# Designing an antibody against a YCII-related protein

The target is a bacterial YCII-related domain-containing protein.

Target sequence: MPKFVTIGYGDQEGYDRTPAAIRNAAHAHDAKLRKDGVLMGVAGKPIQVRNHEAARVETTPGPFMRSPLPVAGFAIIEAADMAEAIAMVSQTPCAVAHGVVEVWPLEQP

Starting antibody, numbered sequentially along each chain: VH: QVQLQQPGAELVKPGASVKLSCKASGYTFTLWSIHWVKQRPGRGLEWIGRISGNSGVTKYNEKFKSKATLTVDKPSSTAYMQLSSLTSEDSAVYYCARIDRFFDGYTQYWGQGTTLTVSS VL: QAVVTQESALTTSPGETVTLTCRSSTGAITDDDEVNWVQEKPDHLFTGLIGGVSNRAPGVPARFSGSLIGDKAALTITGAQTEDEAIYFCALFIDQPWVFGGGTKLTVL

A model of the two together, with the target as the first chain:
């Protein structure tokens, strides 16, 4: 079954502005995905790594990409196609709580 | 481990201003808001306001709008609260805290508090 | 102007079950409300116990539980211990983002 990597962007402010019923439904949706074995988690602190031409490992704190909202979490989901993947993530906290979810197909080489 | 580090004490004169700091570590500062809480003996806890670590957007208790100004410095993961026109009524312990639910996070983290004394 | 009311003081003995309550002047507290319980010990040591009515924070002893009893939120300590002697605050997300109760001084002995 096709796999998709999801990247959630959001913050506490967006969550706090969202009506409680909508927030609670999103938590229940995530709880169901977790119970079904979906690999998902909250984003930790990123580190950028460079080792150009295998010469020296260099690190820089922080994310490489820039966005108005920080990365909040990740998941790996299984869906028949992109339409099903979108339906699955459209009910997650980042999607409903003034955030954004990116859905990336995990393609086989 | 999540930590919110505050100076232990500040002594200031009436009429002055003070800027209290709250240095966050052990978590992604920009995901969360920082709250400020005032405690005086026998008066319980009073919520002052909150500030987004990401956007710097604030929300204040109306009681404190003219007293407190909240700011953040993202590079240092530090939140600040400036208190202006200090009087003896401002003598209290001031806490910074991360108390909101976010996703499945229910854990609250509190600083140890800064004891502010306003005295001649 | 929401008011959050707690018992001013309660006394219990080691091994007993004690229940602290938290009431809102704006109406019944429900599963949709955000209710936090925090413990204050000497030297201004605050520990978050419960979030979202009933969710125990990691590392908090299992004897602490949060619930709804009638129109109120409740913190129950099952098998109280002497180190549980502390002040317990509840906080509600109502008109202003958070409103604290006056705190309950729990004496154990």

All structures and outcomes here are computed rather than measured, with each effect judged by comparing predicted interfaces.

## The heavy-chain loops and their light-chain neighbours

What happens when the starting design, our first reference, receives heavy T28D, T30F and F103L? It underperforms by a wide margin in silico. Originally, heavy T28 grazes the target's A43, G44 and K45, heavy T30 rests on target P70, and heavy F103 lies against target A72 while its backbone hydrogen-bonds to target H27. The edited antibody cannot be placed reliably, so there are no new contacts to interpret.

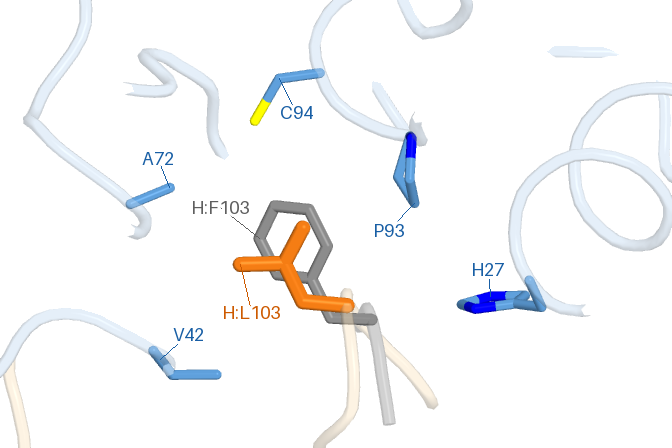
Heavy F103L near target H27, V42, A72, P93 and C94, with the old side chain gray, the new one orange and target residues blue. These views use one predicted model apiece and draw its polar contacts as dashes; the text follows the consensus of the predictions, so the two can differ.

How does heavy D100G, in CDR-H3, fare? It outperforms the reference in silico and replaces it. The aspartate sits against the target's Q12 and close to its negatively charged D16. Glycine hardly reaches Q12, but removing the acid plausibly relieves repulsion. Hydrogen bonds also appear from the heavy S33 backbone to target Q12 and from heavy R101 to target H27.

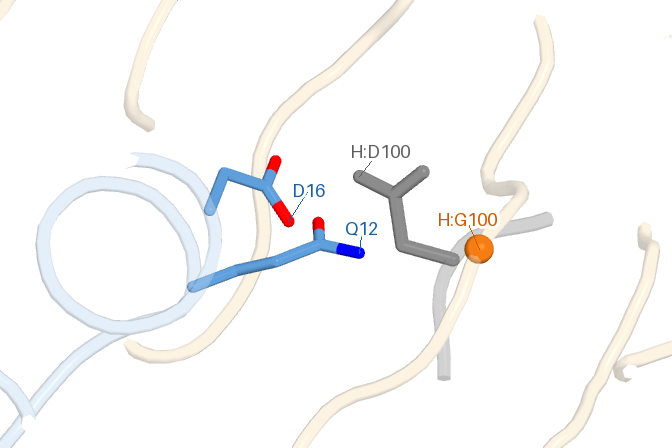
Heavy D100G beside target Q12 and D16.

What about heavy R101T with light F93R and Q96E? This design badly underperforms in silico. Threonine keeps heavy R101's contact with target Y15 but loses those with Q12 and H27, and heavy D104 gives up its salt bridge to target R34. Light R93 forms a salt bridge with target D16, while light E96 brings a like charge near it. Lost reach and added repulsion could both contribute.

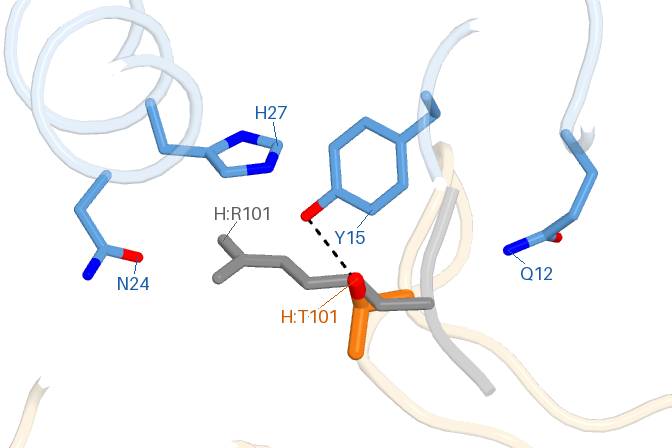
Heavy R101T with target Q12, Y15, N24 and H27.

And if light F93R comes with heavy T28Y and W32Y? The combination outperforms the reference in silico, and all three edits are carried forward. In CDR-H1, heavy Y28 lays its ring against the target's G44, K45 and P46, a loop that threonine only brushed. Heavy Y32 touches target Q12 more lightly than tryptophan did. Light R93 keeps phenylalanine's packing on target D16 and adds a hydrogen bond to its backbone, though it nears the positive target R23. The broader loop coverage may help, but no edit can be credited alone.

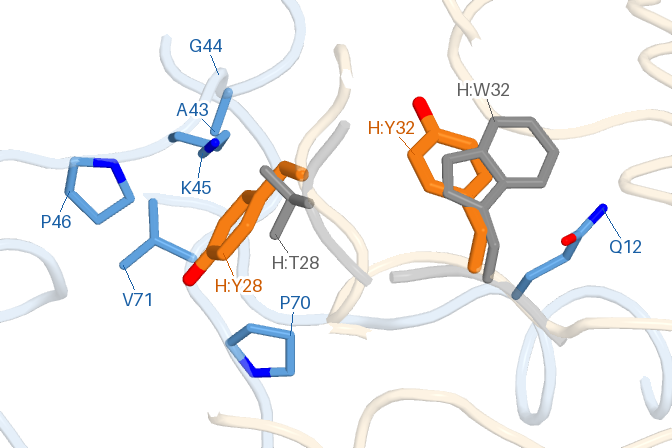
Heavy T28Y and W32Y with target Q12, the A43 to P46 loop, P70 and V71.

Does heavy L31I make a difference? It matches the reference in silico and is not kept. Both residues pack against the target's P70 and A72 and form a backbone-to-backbone hydrogen bond with its Q12, so either hydrophobic shape seems to fit.

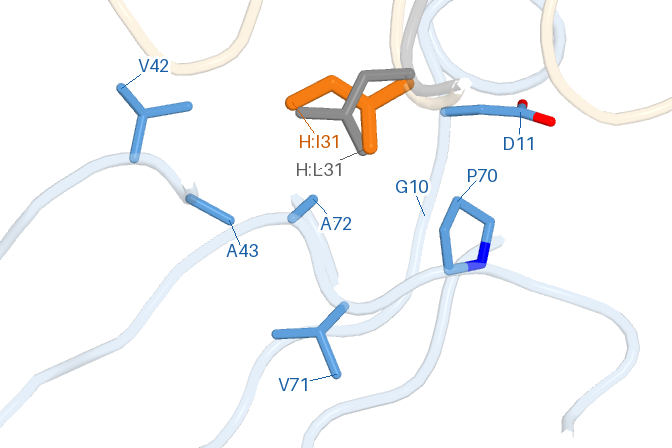
Heavy L31I with target residues including V42, P70 and A72.

## Around the target's D16 and N24

What does heavy R50N do in CDR-H2? It outperforms the reference in silico and takes its place. Arginine forms a salt bridge with target D16, which asparagine only skims. Light D32 gains packing against target A20, while heavy R101 loses its hydrogen bond to target H27. These contacts do not readily explain the gain, a reminder that a salt bridge need not be worth keeping.

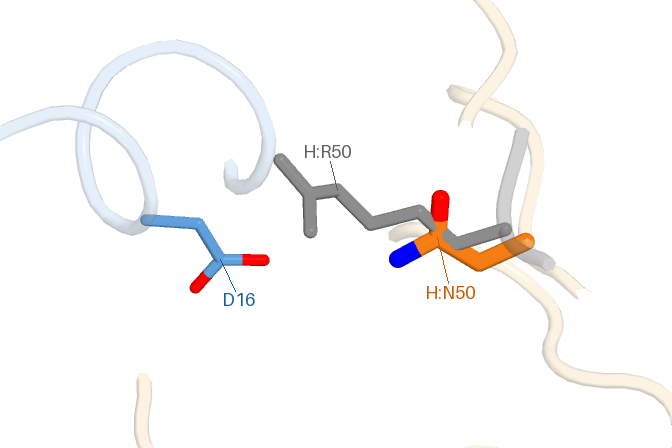
Heavy R50N beside target D16.

How do heavy S52R and R101L work with light E34Y? Together they underperform severely in silico. Heavy R52 adds salt bridges to target D11 and E13, but heavy N54 loses its hold on D11. Leucine cannot make heavy R101's hydrogen bonds to target Y15 and N24, and no longer reaches H27. Light Y34 trades a salt bridge with target R23 for packing and hydrogen bonds to the backbone of target D16 and T18. The new contacts apparently fail to repay the losses.

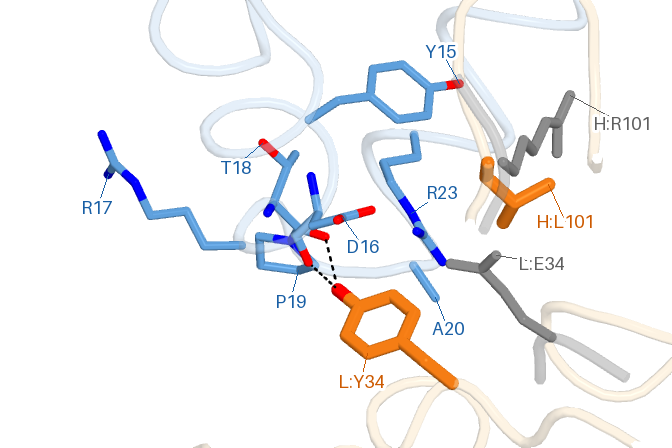
Heavy R101L and light E34Y with target Y15 through A20 and R23.

Would light D31G, in CDR-L1, matter? It runs about level with the reference in silico, so the aspartate stays. That side chain only grazes target N24, and glycine makes no lasting contact, suggesting that this position contributes little.

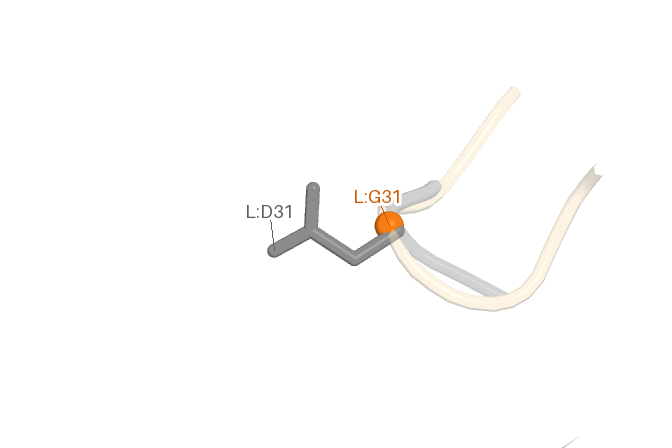
Light D31G, with no target residue close enough to be drawn.

## Along the target's loops and helices

What follows from heavy Y28F? Performance is essentially unchanged in silico, and tyrosine remains. Either ring covers the target's G44, K45, P46 and P70, so the hydroxyl appears dispensable.

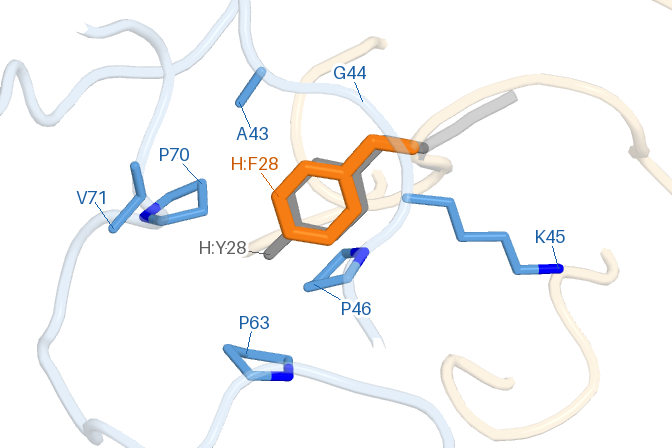
Heavy Y28F with target residues including G44, K45, P46 and P70.

Where do heavy N54W, F102D and F103V lead? The design drastically underperforms in silico. In the reference, heavy N54 hydrogen-bonds to target D11 and the backbone of P68. Heavy F102 lies against target D11, Q12 and Y15, and heavy F103 against target V42, A72, P93 and C94. No dependable binding arrangement is predicted after the edits. Losing both rings while adding bulk at heavy 54 may be too disruptive, but the causes cannot be separated.

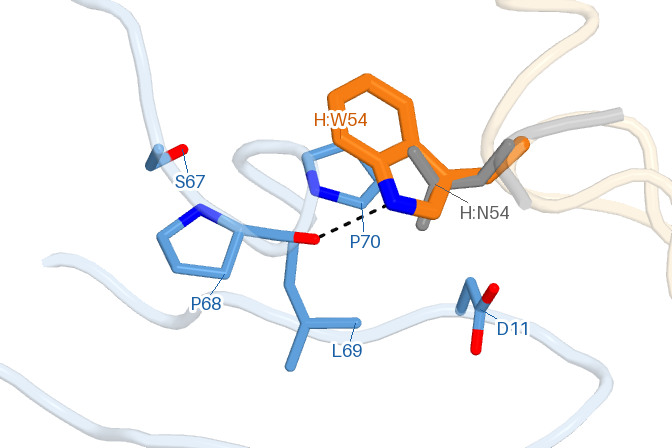
Heavy N54W beside target D11 and S67 through P70.

How does heavy F102L do by itself? It underperforms the reference in silico. Leucine still meets the target's Q12 and Y15 but loses D11. Elsewhere, heavy L31 lets go of target P70, heavy R101 loses its hydrogen bond to target N24, and light D32 its packing on target A20. The broad, flat ring may help seat the surrounding loops in a way that leucine cannot.

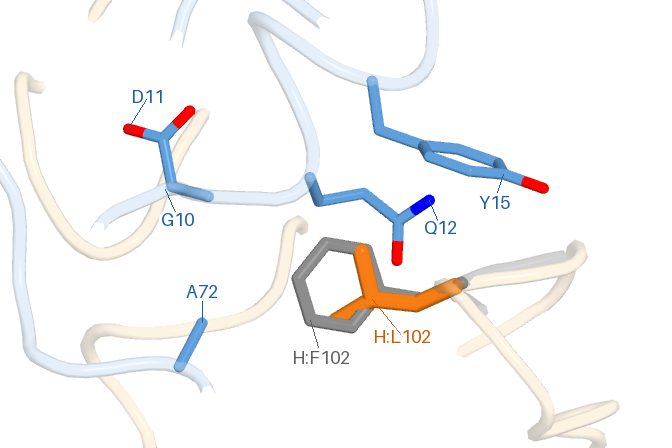
Heavy F102L with target G10, D11, Q12, Y15 and A72.

What comes of heavy N54E? In silico, it underperforms. Glutamate keeps the packing on target P70 but loses the hydrogen bonds to target D11 and P68, and heavy T30 slips off P70. Unlike asparagine, a charged glutamate side chain cannot donate hydrogen bonds, and it probably suits the acidic D11 poorly.

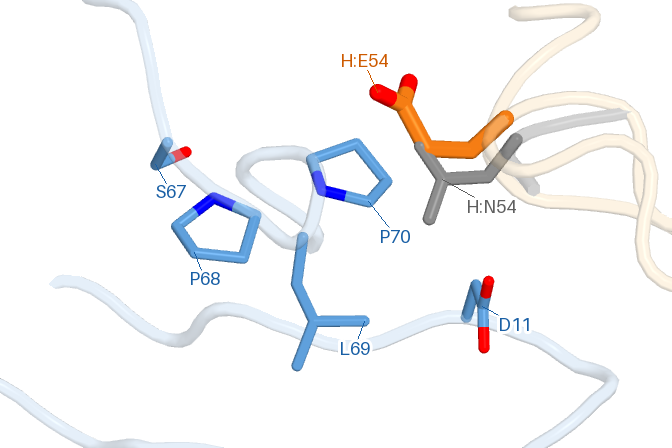
Heavy N54E near target D11 and S67 through P70.

Does light Q96N, in CDR-L3, change the picture? It ties roughly with the reference in silico and is set aside. Glutamine brushes target D16 and R17, and asparagine only D16. Light D32 also loses its packing on target A20, at no evident cost.

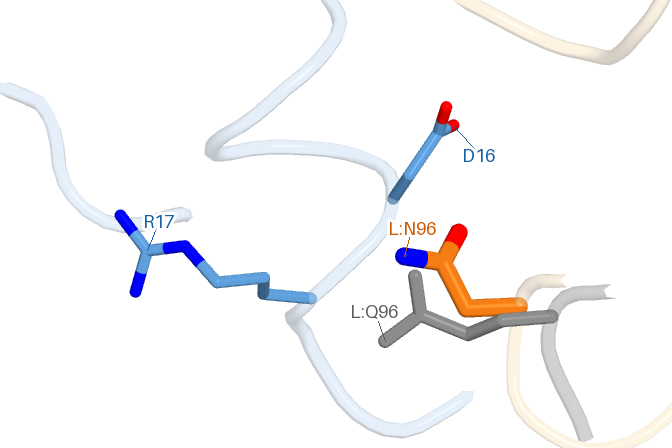
Light Q96N near target D16 and R17.

And heavy N54V? This design underperforms the reference in silico. Valine packs against target D11 and P70, but cannot reproduce asparagine's hydrogen bonds, and a new one from heavy S52 to target D11 does not appear to compensate. Taken with the glutamate result, this suggests that the position needs a hydrogen-bond donor.

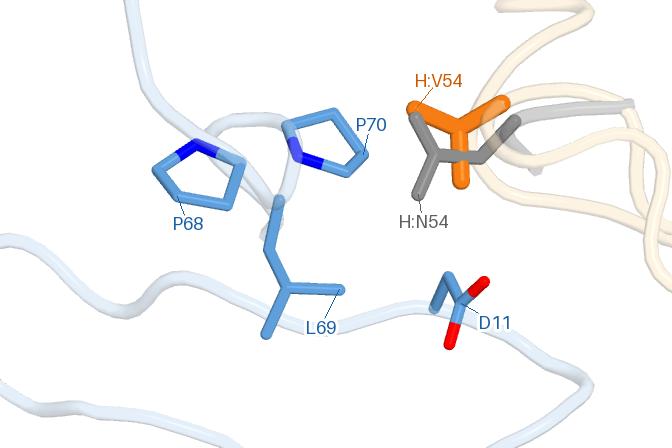
Heavy N54V with target D11, P68, L69 and P70.

## CDR-H3 and its surroundings

What do heavy G100L, F102N and D104E produce? A design that underperforms greatly in silico. Heavy L100, like glycine, scarcely meets target Q12. Heavy N102 only skims target Q12, Y15 and H27, whereas the ring packed closely. Heavy E104 rests against target V42 instead of grazing H27 and R34, and light D32 loses its contacts with target A20 and N24. The missing ring is a likely contributor, given the heavy F102L result.

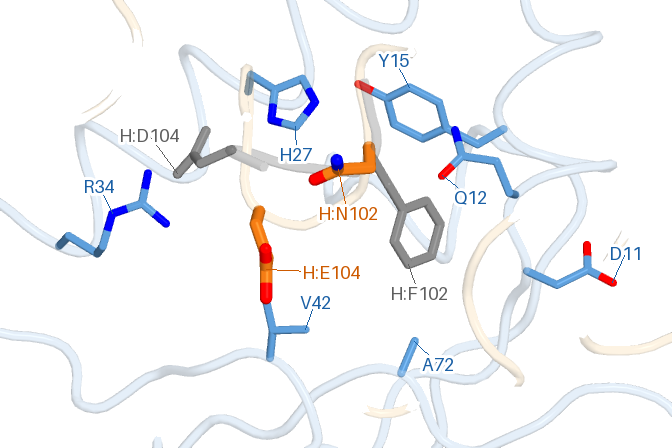
Heavy F102N and D104E with target residues including Q12, Y15, H27, R34 and V42.

How about heavy Y27F and F102S with light D32A? The reference outperforms this design in silico. Heavy 27 just brushes target K45 with either ring. Heavy S102 keeps only faint contact with target Q12 and Y15, and heavy F103 leaves target P93 and C94 while gaining D11. Light A32 cannot make aspartate's hydrogen bond to target N24. Either of the smaller side chains could be responsible.

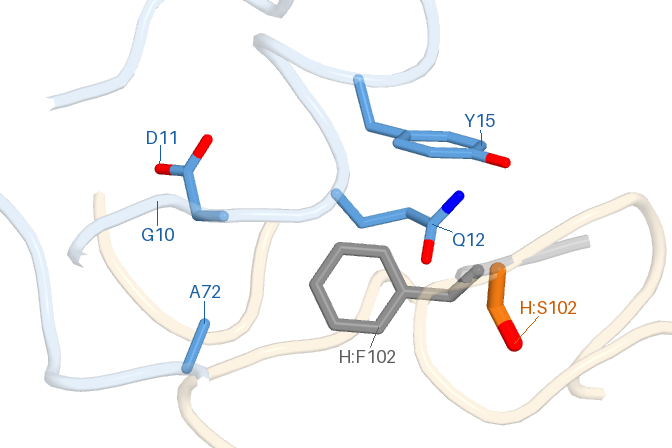
Heavy F102S with target G10, D11, Q12, Y15 and A72.

What results from heavy R101S and D104F with light Q96N? The combination underperforms in silico. Serine retains heavy R101's backbone hydrogen bond to target Q12 but loses its contacts with Y15, N24 and H27. Heavy F104 gains packing against target R34, M40, G41 and V42, while light N96 has no steady contact. Since light Q96N was neutral alone, the heavy edits are the likelier cause, perhaps through the lost arginine.

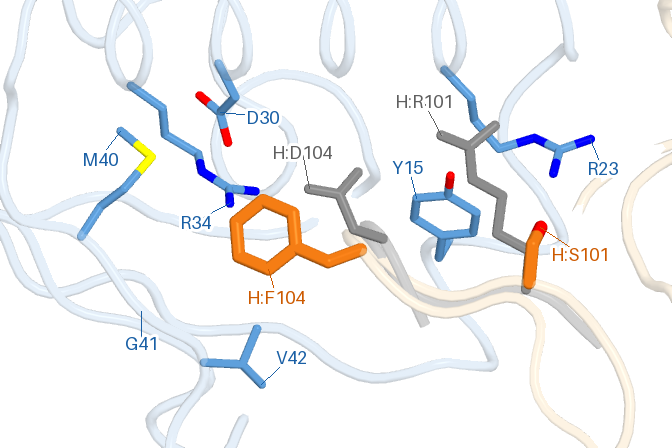
Heavy R101S and D104F with target residues including Y15, R34, M40, G41 and V42.

## The whole interface

The best design carries heavy T28Y, W32Y, R50N and D100G with light F93R. It far outperforms the starting antibody in silico, and its interface is predicted with confidence.

Final sequence: VH: QVQLQQPGAELVKPGASVKLSCKASGYYFTLYSIHWVKQRPGRGLEWIGNISGNSGVTKYNEKFKSKATLTVDKPSSTAYMQLSSLTSEDSAVYYCARIGRFFDGYTQYWGQGTTLTVSS VL: QAVVTQESALTTSPGETVTLTCRSSTGAITDDDEVNWVQEKPDHLFTGLIGGVSNRAPGVPARFSGSLIGDKAALTITGAQTEDEAIYFCALRIDQPWVFGGGTKLTVL

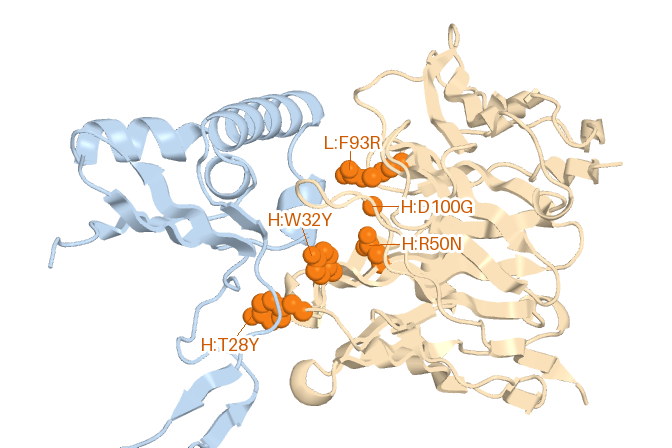
The final complex, with the target pale blue, the binder pale orange and side chains that differ from the start as orange spheres.

So what does this target want? The predictions favor phenylalanine at heavy 102, against the target's D11, Q12 and Y15, and asparagine at heavy 54, hydrogen-bonding to target D11 and P68. Either leucine or isoleucine serves at heavy 31, against target P70 and A72, and either tyrosine or phenylalanine at heavy 28, over the target's G44 to P46 loop.

They also favor keeping heavy R101, which reaches target Y15, N24 and H27, and heavy F103, which covers target V42, A72, P93 and C94. On the light chain, D32, E34 and R93 engage target N24, R23 and D16 respectively. The evidence for all of these is less direct, since they were changed only in combinations.

Near target D16, the predictions prefer glycine to aspartate at heavy 100 and asparagine to arginine at heavy 50. They argue against placing acids beside target D11 or D16, shrinking the side chains at heavy 101 to 103, and giving up established contacts for the sake of new salt bridges.